Client: The target is a bacterial pyridoxamine 5'-phosphate oxidase N-terminal domain-containing protein.

Target sequence: MADTRMSVEERESFLADVHVGVLSVPRKEGAAPLTVPVWYDYSPGDEVWLITGQESLKGQLLEVGTPVALVAQTEDTPYKYVSVEGRVTKIEPTSNESDLKPMAIRYLGEQKGIAYAAGSNEVASIRVSIQPERWFTVDYAKT

Starting minibinder: GLGHLRAALRDIIAGPSDDDFRAFRYVVYAFISDNDELFFGDPDDPDSAENTPEAKETLRELRQLVDAAERELRAYERSQ

Predicted structure:
């Protein structure tokens, strides 16, 4: 049977590509986790990071030490799936120049990302860093 | 935030381009993510953000801008 697991290099490269991630954040005991789409950034070997409003549901739930899961996948061939279990290591205020602008450029391209980041920033936001701890991967092109 | 979303959607409305199909999709996801309290709150809590007059007005404005941007993108696509 073919092994569909990604190598370390393959999974890190996949997560570094642009995807709309789905973040799962635990809630109180007995409740299903909050599961929401996110923009995220990742460079191989580093932590995952995202920006969220301080008053958003996920912003209120996330603390240093919070366990989370992040899923990214393709919807066209070749079909690939990466799920990362991680833990919040840092929460800090955002900077438009160092955080929102590069994030927006990543998703929208340089011109549209710069324009997006130049818009009004009326809501307090946080930068959340997540250390990957465990990876679950499938690459159906390896079948 | 809504300021970034409003600006991005108005840019599409003013003159769509090929890049705006991707940008439109990602901007909508960013708005949902940034404002998850408006979409995924507790509907039974009368004090939750989704039940406030502010949320209702925000969602009305968003719907109008999204609809307008989508119309312009569809017209642009047909003209290609």
């Amino acid at each position: 049977m073919a092994d569909t697991r990604m190598s370390v290099e393959e999974r890190e490269s996949f997560l570094a590509d642009v995807h709309v991630g789905v973040l799962s954040v635990p809630r109180k005991e007995g409740a299903a986790p909050l599961t929401v789409p996110v923009w995220y950034d990742y460079s191989p070997g580093d932590e995952v990071w995202l920006i969220t409003g301080q008053e958003s549901l996920k912003g209120q739930l996330l603390e240093v030490g919070t366990p989370v899961a992040l899923v990214a996948q393709t919807e066209d061939t070749p079909y690939k799936y990466v799920s990362v279990e991680g833990r919040v290591t840092k929460i800090e205020p955002t900077s438009n120049e160092s955080d929102l602008k590069p994030m927006a450029i990543r998703y929208l391209g340089e011109q549209k990302g710069i324009a997006y980041a130049a818009g009004s920033n009326e809501v307090a936001s946080i930068r959340v860093s997540i250390q990957p701890e465990r990876w679950f991967t499938v690459d159906y092109a390896k079948t | 935030g809504l300021g970034h979303l409003r600006a991005a959607l108005r840019d599409i409305i003013a003159g769509p381009s090929d890049d705006d199909f991707r940008a439109f999709r990602y901007v909508v996801y960013a708005f949902i993510s940034d404002n998850d309290e408006l979409f995924f709150g507790d509907p039974d809590d009368p004090d939750s953000a989704e039940n406030t007059p502010e949320a209702k007005e925000t969602l009305r404005e968003l719907r109008q801008l999204v609809d307008a941007a989508e119309r312009e993108l569809r017209a642009y696509e047909r003209s290609q």

Consultant: All structures and binding outcomes here are predictions, with no measurements behind them.

Client: Does the first step, p.Ala55Gly + p.Arg63Gly in the binder, carry any binding penalty?

Consultant: None; it's a predicted bonus. Both positions lie in helix 4, without steady target contact before or after. Binder Ala8 now rests against target Tyr116, but the contacts don't explain how the glycines help. This variant becomes the template, the design that further changes build on and are compared with.

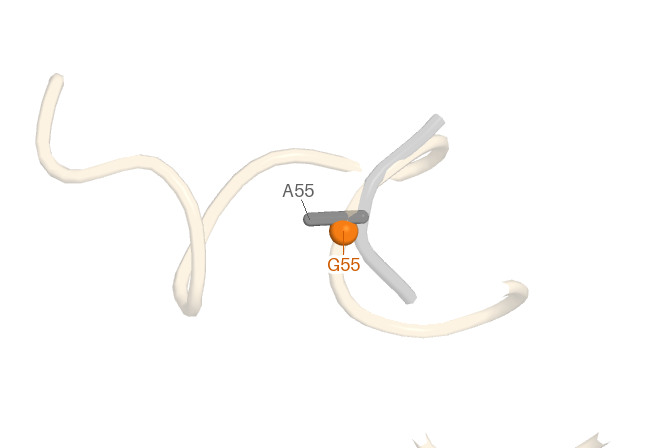
Binder change p.Ala55Gly, with no target residue near enough to draw; close-ups show old side chains gray, new ones orange and target residues blue. Each close-up shows one of several predicted models, with close polar atoms joined by dashes; the description keeps to bonds found in a majority of the models.

Client: Is p.Arg22Tyr + p.Asp36Thr a gain, a loss or neutral?

Consultant: A large predicted loss. In the template, Arg22 in helix 2 hydrogen-bonds to the backbone of target Arg106 and Tyr107. Binder Asp36 in helix 3 lies against target Ser56 and Leu57, bonds to the Leu57 and Lys58 backbone, and forms a salt bridge with Lys58. The variant can't be placed reliably, so its contacts are unknown.

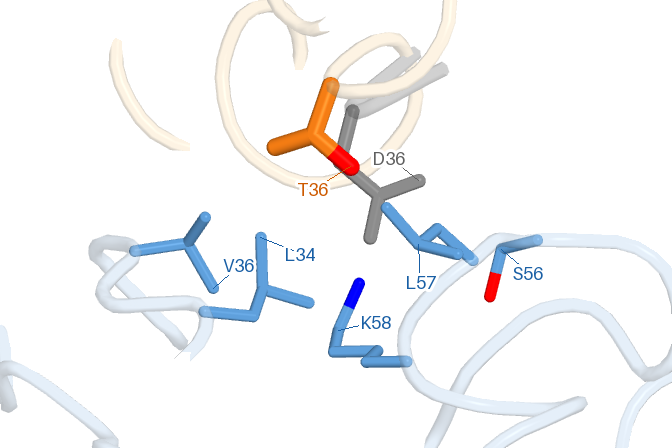
Change p.Asp36Thr, with target Ser56, Leu57 and Lys58.

Client: If p.Tyr29Trp + p.Asp36Gly were the only difference from the template, would binding stay the same?

Consultant: No, it is expected to fall sharply. Binder Tyr29 in helix 2 normally covers target Val20 and Pro37, but again no dependable arrangement emerges. Glycine can't supply aspartate's charge, a plausible cause, though the bulky tryptophan may contribute.

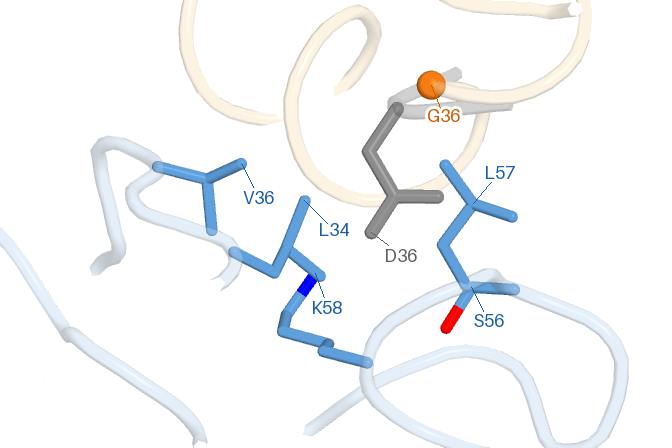
Change p.Asp36Gly, with target Ser56, Leu57 and Lys58.

Client: Would p.Ala30Phe + p.Asp36Ser bind better or worse?

Consultant: Far worse, as modelled. Binder position 30 in helix 2 still meets target Trp39. Serine touches target Leu57 but loses aspartate's hydrogen bonds and salt bridge. Every replacement of binder Asp36 has accompanied a large loss, suggesting its carboxylate matters, although none comes alone.

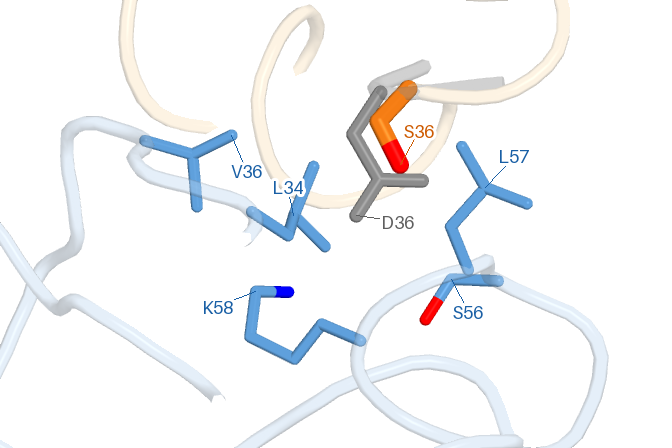
Change p.Asp36Ser, with target Ser56, Leu57 and Lys58.

Client: Before I order p.Leu5Tyr + p.Ile32Ala, does it hurt binding?

Consultant: Yes, predicted binding suffers. In helix 1, tyrosine leans on target Tyr116 as leucine does. In helix 2, alanine gives up isoleucine's contact with target Pro37, and binder Arg22 also loses its bond to target Arg106. Reduced nonpolar packing may be responsible, but neither change is isolated.

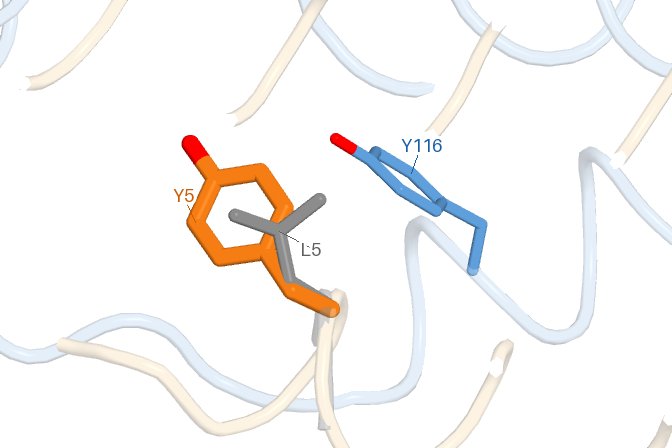
Change p.Leu5Tyr, with target Tyr116.

Client: Does p.Ser33Glu disrupt association with the target?

Consultant: Yes, computed association weakens. Binder Ser33 in helix 2 hydrogen-bonds to target Lys58 and the Pro37 backbone. Glutamate keeps the main-chain bond to Lys58, but its side chain reaches target Val38 and the Trp39 backbone instead. A short hydroxyl seems to fit this spot better.

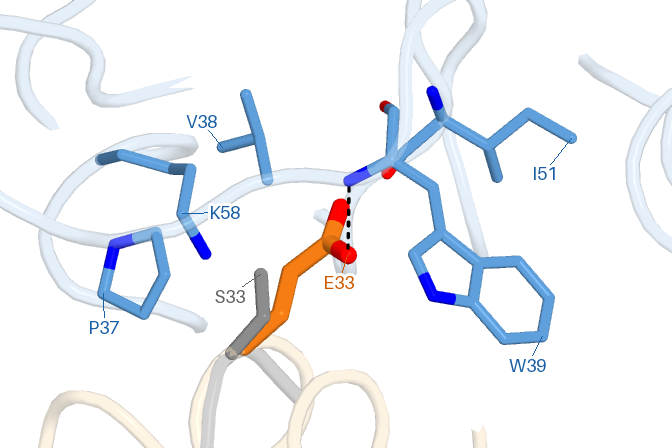
Change p.Ser33Glu, with target Pro37, Val38, Trp39 and Lys58.

Client: Any binding penalty from p.Leu5Met + p.Ala30Phe?

Consultant: Yes, a predicted penalty. Methionine only grazes target Tyr116, where leucine sits against it. Phenylalanine keeps alanine's contact with target Trp39 and extends to Tyr116. Either looser packing or crowding could be the cost.

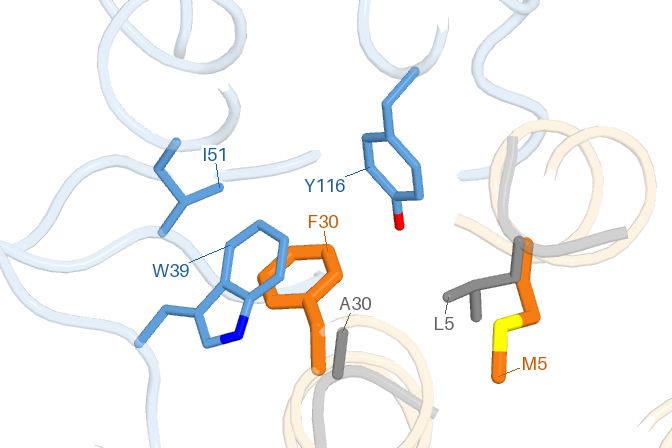
Changes p.Leu5Met + p.Ala30Phe, with target Trp39, Ile51 and Tyr116.

Client: How would you label p.Gly3Tyr + p.Asp34Met: gain, loss or neutral?

Consultant: A predicted loss. Binder Gly3 in helix 1 and Asp34 in helix 2 hardly reach the target. Tyrosine now meets target Ser120 and Glu122, and methionine meets Thr52. However, binder His4 leaves target Asn121, and binder Ser33 loses its side-chain bond to target Lys58, which may outweigh the added packing.

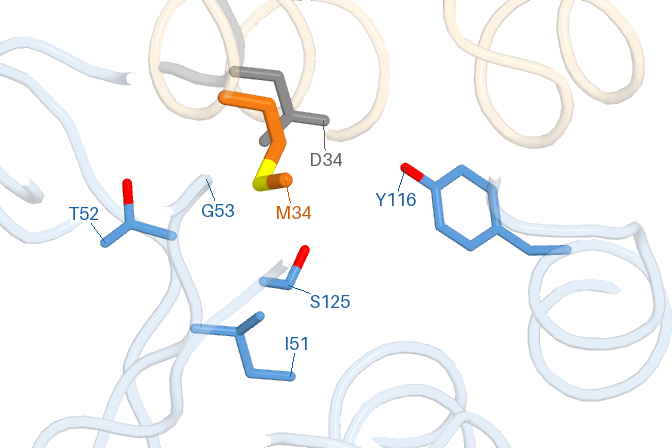
Change p.Asp34Met, with target Thr52 and Tyr116.

Client: With only p.Tyr29Val + p.Glu37Tyr changed, would binding remain the same?

Consultant: Yes, about the same in the prediction, so the template stays. Valine retains target Val20 and Pro37 and adds Trp39. In helix 3, tyrosine lies against target Leu57 as glutamate does. Both positions may have some latitude, unless the effects cancel.

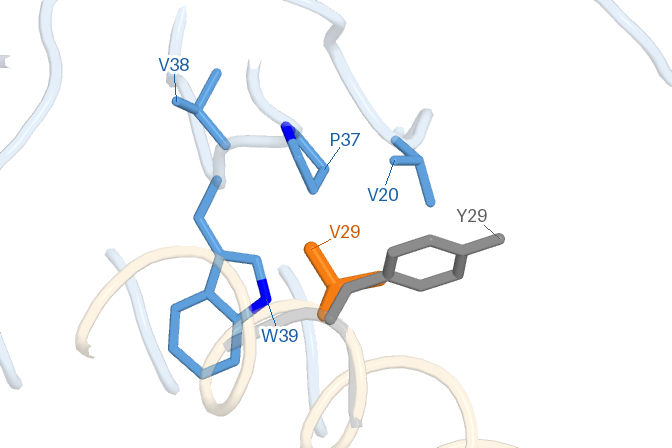
Change p.Tyr29Val, with target Val20, Pro37 and Trp39.

Client: Is p.Gly3Ser + p.His4Tyr better or worse than the template?

Consultant: Worse, by prediction. Serine gains a bond to the backbone of target Gly119. Binder His4 in helix 1 nestles among target Leu100, Tyr116, Gly119 and Asn121; tyrosine trades Leu100 and Asn121 for Ala115. The salt bridge from binder Asp11 to target Lys112 also goes, so the helix may sit less well.

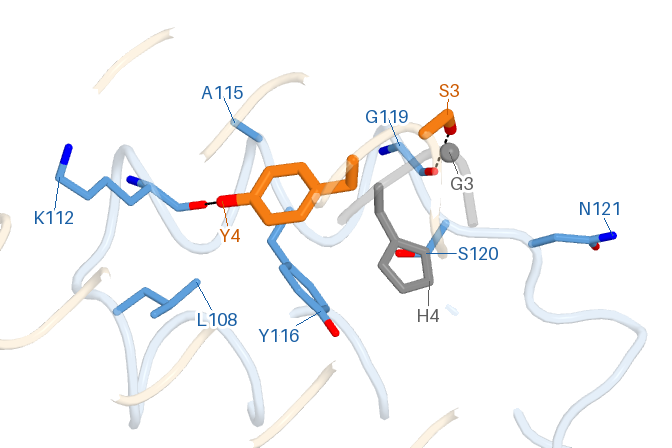
Changes p.Gly3Ser + p.His4Tyr, with target Ala115, Tyr116 and Gly119.

Client: Before p.His4Leu + p.Glu37Val goes on the order sheet, does it hurt?

Consultant: Yes, modelled binding suffers. Leucine keeps target Tyr116 and Gly119 but swaps Leu100 and Asn121 for Ser120. Valine keeps target Leu57 and adds Ser56. Histidine's polar ring may be missed, though the pairing leaves that open.

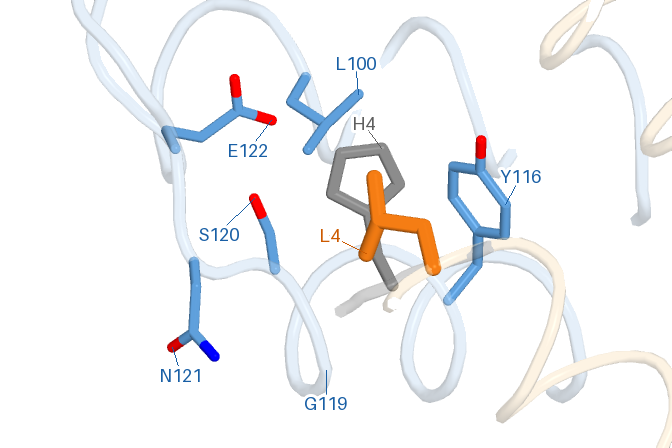
Change p.His4Leu, with target Tyr116, Gly119 and Ser120.

Client: Does p.His4Trp + p.Glu37Phe disrupt association?

Consultant: Yes, severely, according to the prediction. Of histidine's target partners, tryptophan retains only Tyr116, while phenylalanine preserves the contact with target Leu57. I suspect tryptophan is too large for the site, but both changes could contribute.

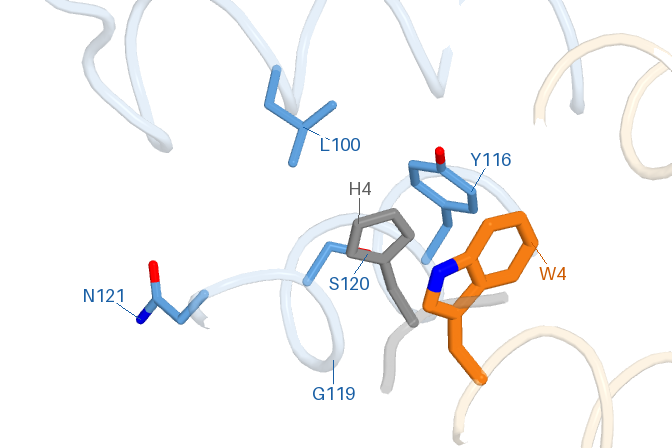
Change p.His4Trp, with target Leu100, Tyr116, Gly119 and Asn121.

Client: Is there a penalty for p.Tyr29Phe?

Consultant: Yes, a computed penalty. Without its hydroxyl, the ring still covers target Val20 and Pro37, though binder Ala8 leaves target Tyr116. Valine also lacks the hydroxyl and is tolerated in its pair, so the contacts offer no clear explanation.

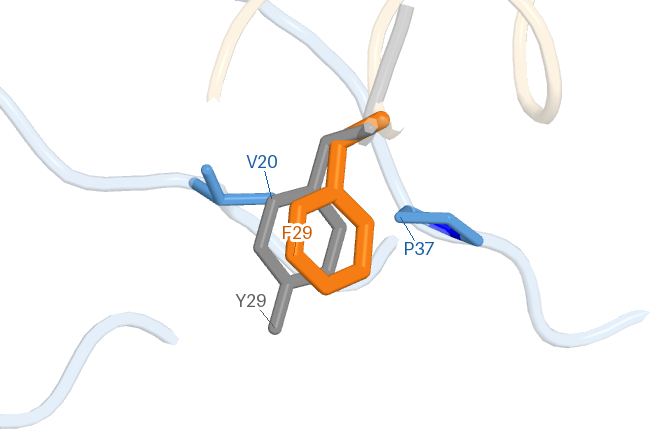
Change p.Tyr29Phe, with target Val20 and Pro37.

Client: Gain, loss or neutral for p.Phe40Tyr?

Consultant: A predicted loss. Binder Phe40 in helix 3 rests on Leu34 and Val36 of a target strand. Tyrosine keeps both and bonds to the backbone of target Thr35. That bond may not repay the cost of taking a hydroxyl out of water.

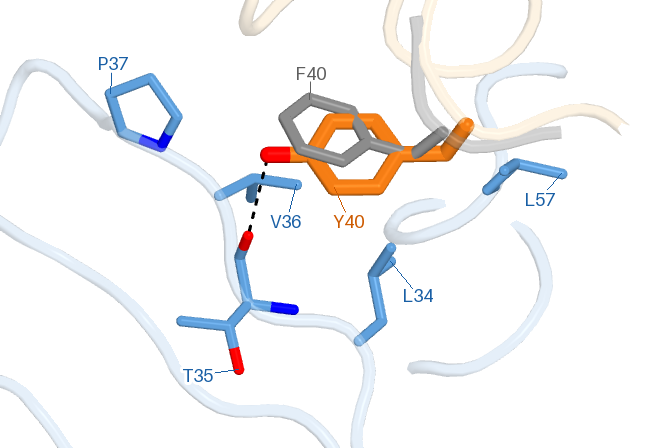
Change p.Phe40Tyr, with target Leu34, Thr35 and Val36.

Client: If p.Leu5Ser + p.Ser33Thr were the only difference, would binding hold steady?

Consultant: Yes, it is expected to stay about level, and neither change is kept. Serine replaces leucine's packing on target Tyr116 with a hydrogen bond. Threonine preserves the bonds to target Pro37 and Lys58 and adds contact with Val38, supporting a small hydroxyl here. Elsewhere, binder Asp11 loses its salt bridge.

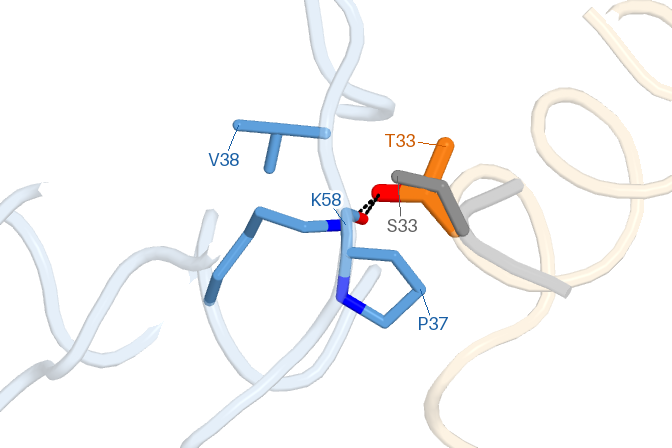
Change p.Ser33Thr, with target Pro37, Val38 and Lys58.

Client: Would p.Ala30Phe alone bind better or worse?

Consultant: Worse, as computed. The ring reaches beyond target Trp39 to Leu100 and Tyr116, but binder Ile32 comes away from target Pro37, suggesting crowding. The loss is larger when p.Asp36Ser accompanies it, which further implicates the aspartate.

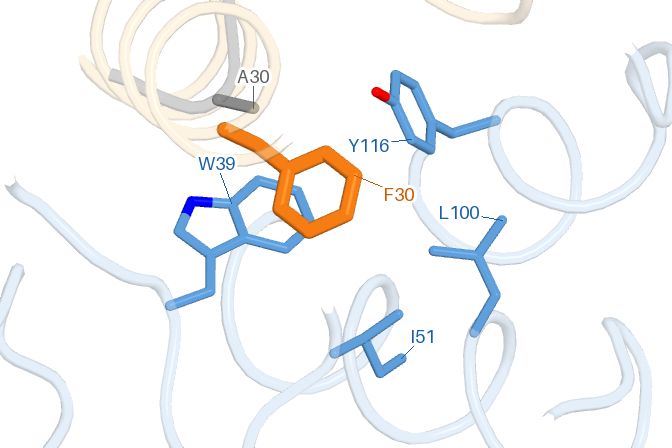
Change p.Ala30Phe, with target Trp39, Leu100 and Tyr116.

Client: Before I order p.Asp20Ala, does it hurt binding?

Consultant: No, it is predicted to help, and this becomes the template. Binder Asp20 in helix 2 forms a salt bridge with target Lys112, which alanine merely brushes. Binder His4 gains a hydrogen bond to target Ser120, while binder Tyr26 and Phe40 reach target Leu108 and Pro37, respectively. Some contacts lapse, including binder Ala8 with target Tyr116. Perhaps the bridge is dispensable because binder Asp11 also pairs with that lysine.

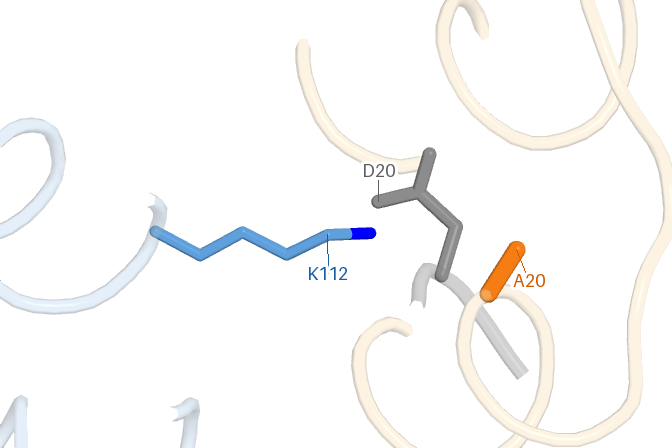
Change p.Asp20Ala, with target Lys112.

Client: Does p.His4Phe + p.Phe40Trp disrupt the new template's association?

Consultant: Yes, modelled association weakens. Phenylalanine touches target Tyr116, Gly119 and Ser120 but can't make histidine's hydrogen bond. Tryptophan keeps target Leu34 and Val36 while exchanging Pro37 for Thr35. Binder Tyr26 and Val27 also lose some packing, so either larger ring may unsettle the fit.

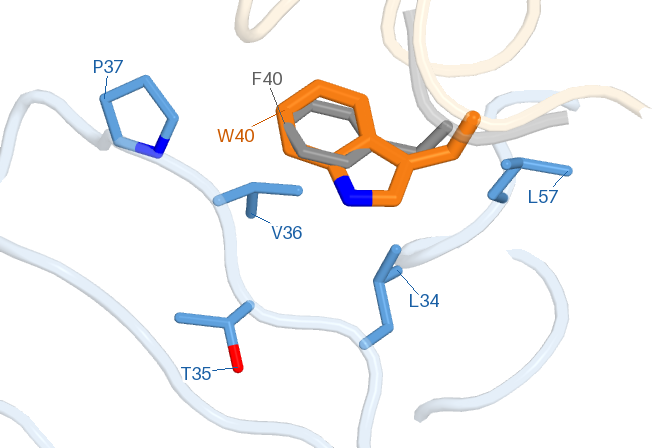
Change p.Phe40Trp, with target Leu34, Thr35, Val36 and Pro37.

Client: Which design comes out best overall?

Consultant: The one carrying p.Asp20Ala + p.Ala55Gly + p.Arg63Gly. It is predicted to bind far better than the start, with a confidently modelled interface.

Its sequence: GLGHLRAALRDIIAGPSDDAFRAFRYVVYAFISDNDELFFGDPDDPDSAENTPEGKETLRELGQLVDAAERELRAYERSQ

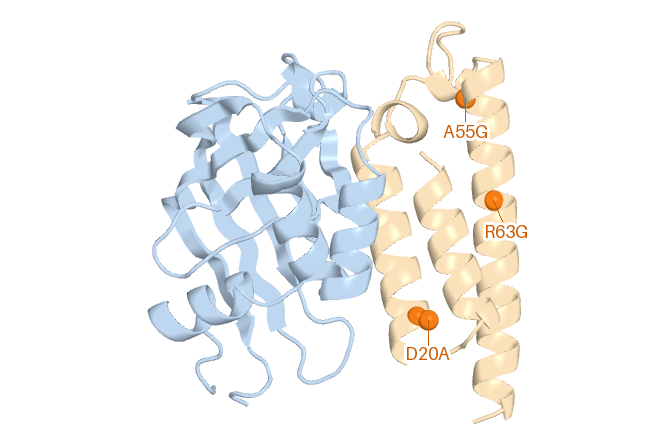
The whole final complex, with the target pale blue, the binder pale orange and side chains that differ from the start as orange spheres.

Client: So what does this target want from a binder?

Consultant: The predictions favor nonpolar packing along the target's Leu34 to Trp39 stretch, with polar anchors beside it. On the binder, that means aspartate at 36 for target Lys58 and the neighboring backbone, a small hydroxyl at 33, alanine at 30 against target Trp39, and phenylalanine at 40 over target Leu34 and Val36. Binder Tyr29 and Ile32 cover target Pro37. Binder Tyr26 and Val27 add packing and Asp11 pairs with target Lys112, though no step varies them.

Histidine appears favored at binder position 4, judging only from paired changes. Position 20 does better with alanine than aspartate, and the glycines at 55 and 63 help as a pair. The predictions disfavor removing the carboxylate at 36, adding bulk at 30, or placing glutamate at 33, phenylalanine at 29 or tyrosine at 40, even where a change creates new contacts.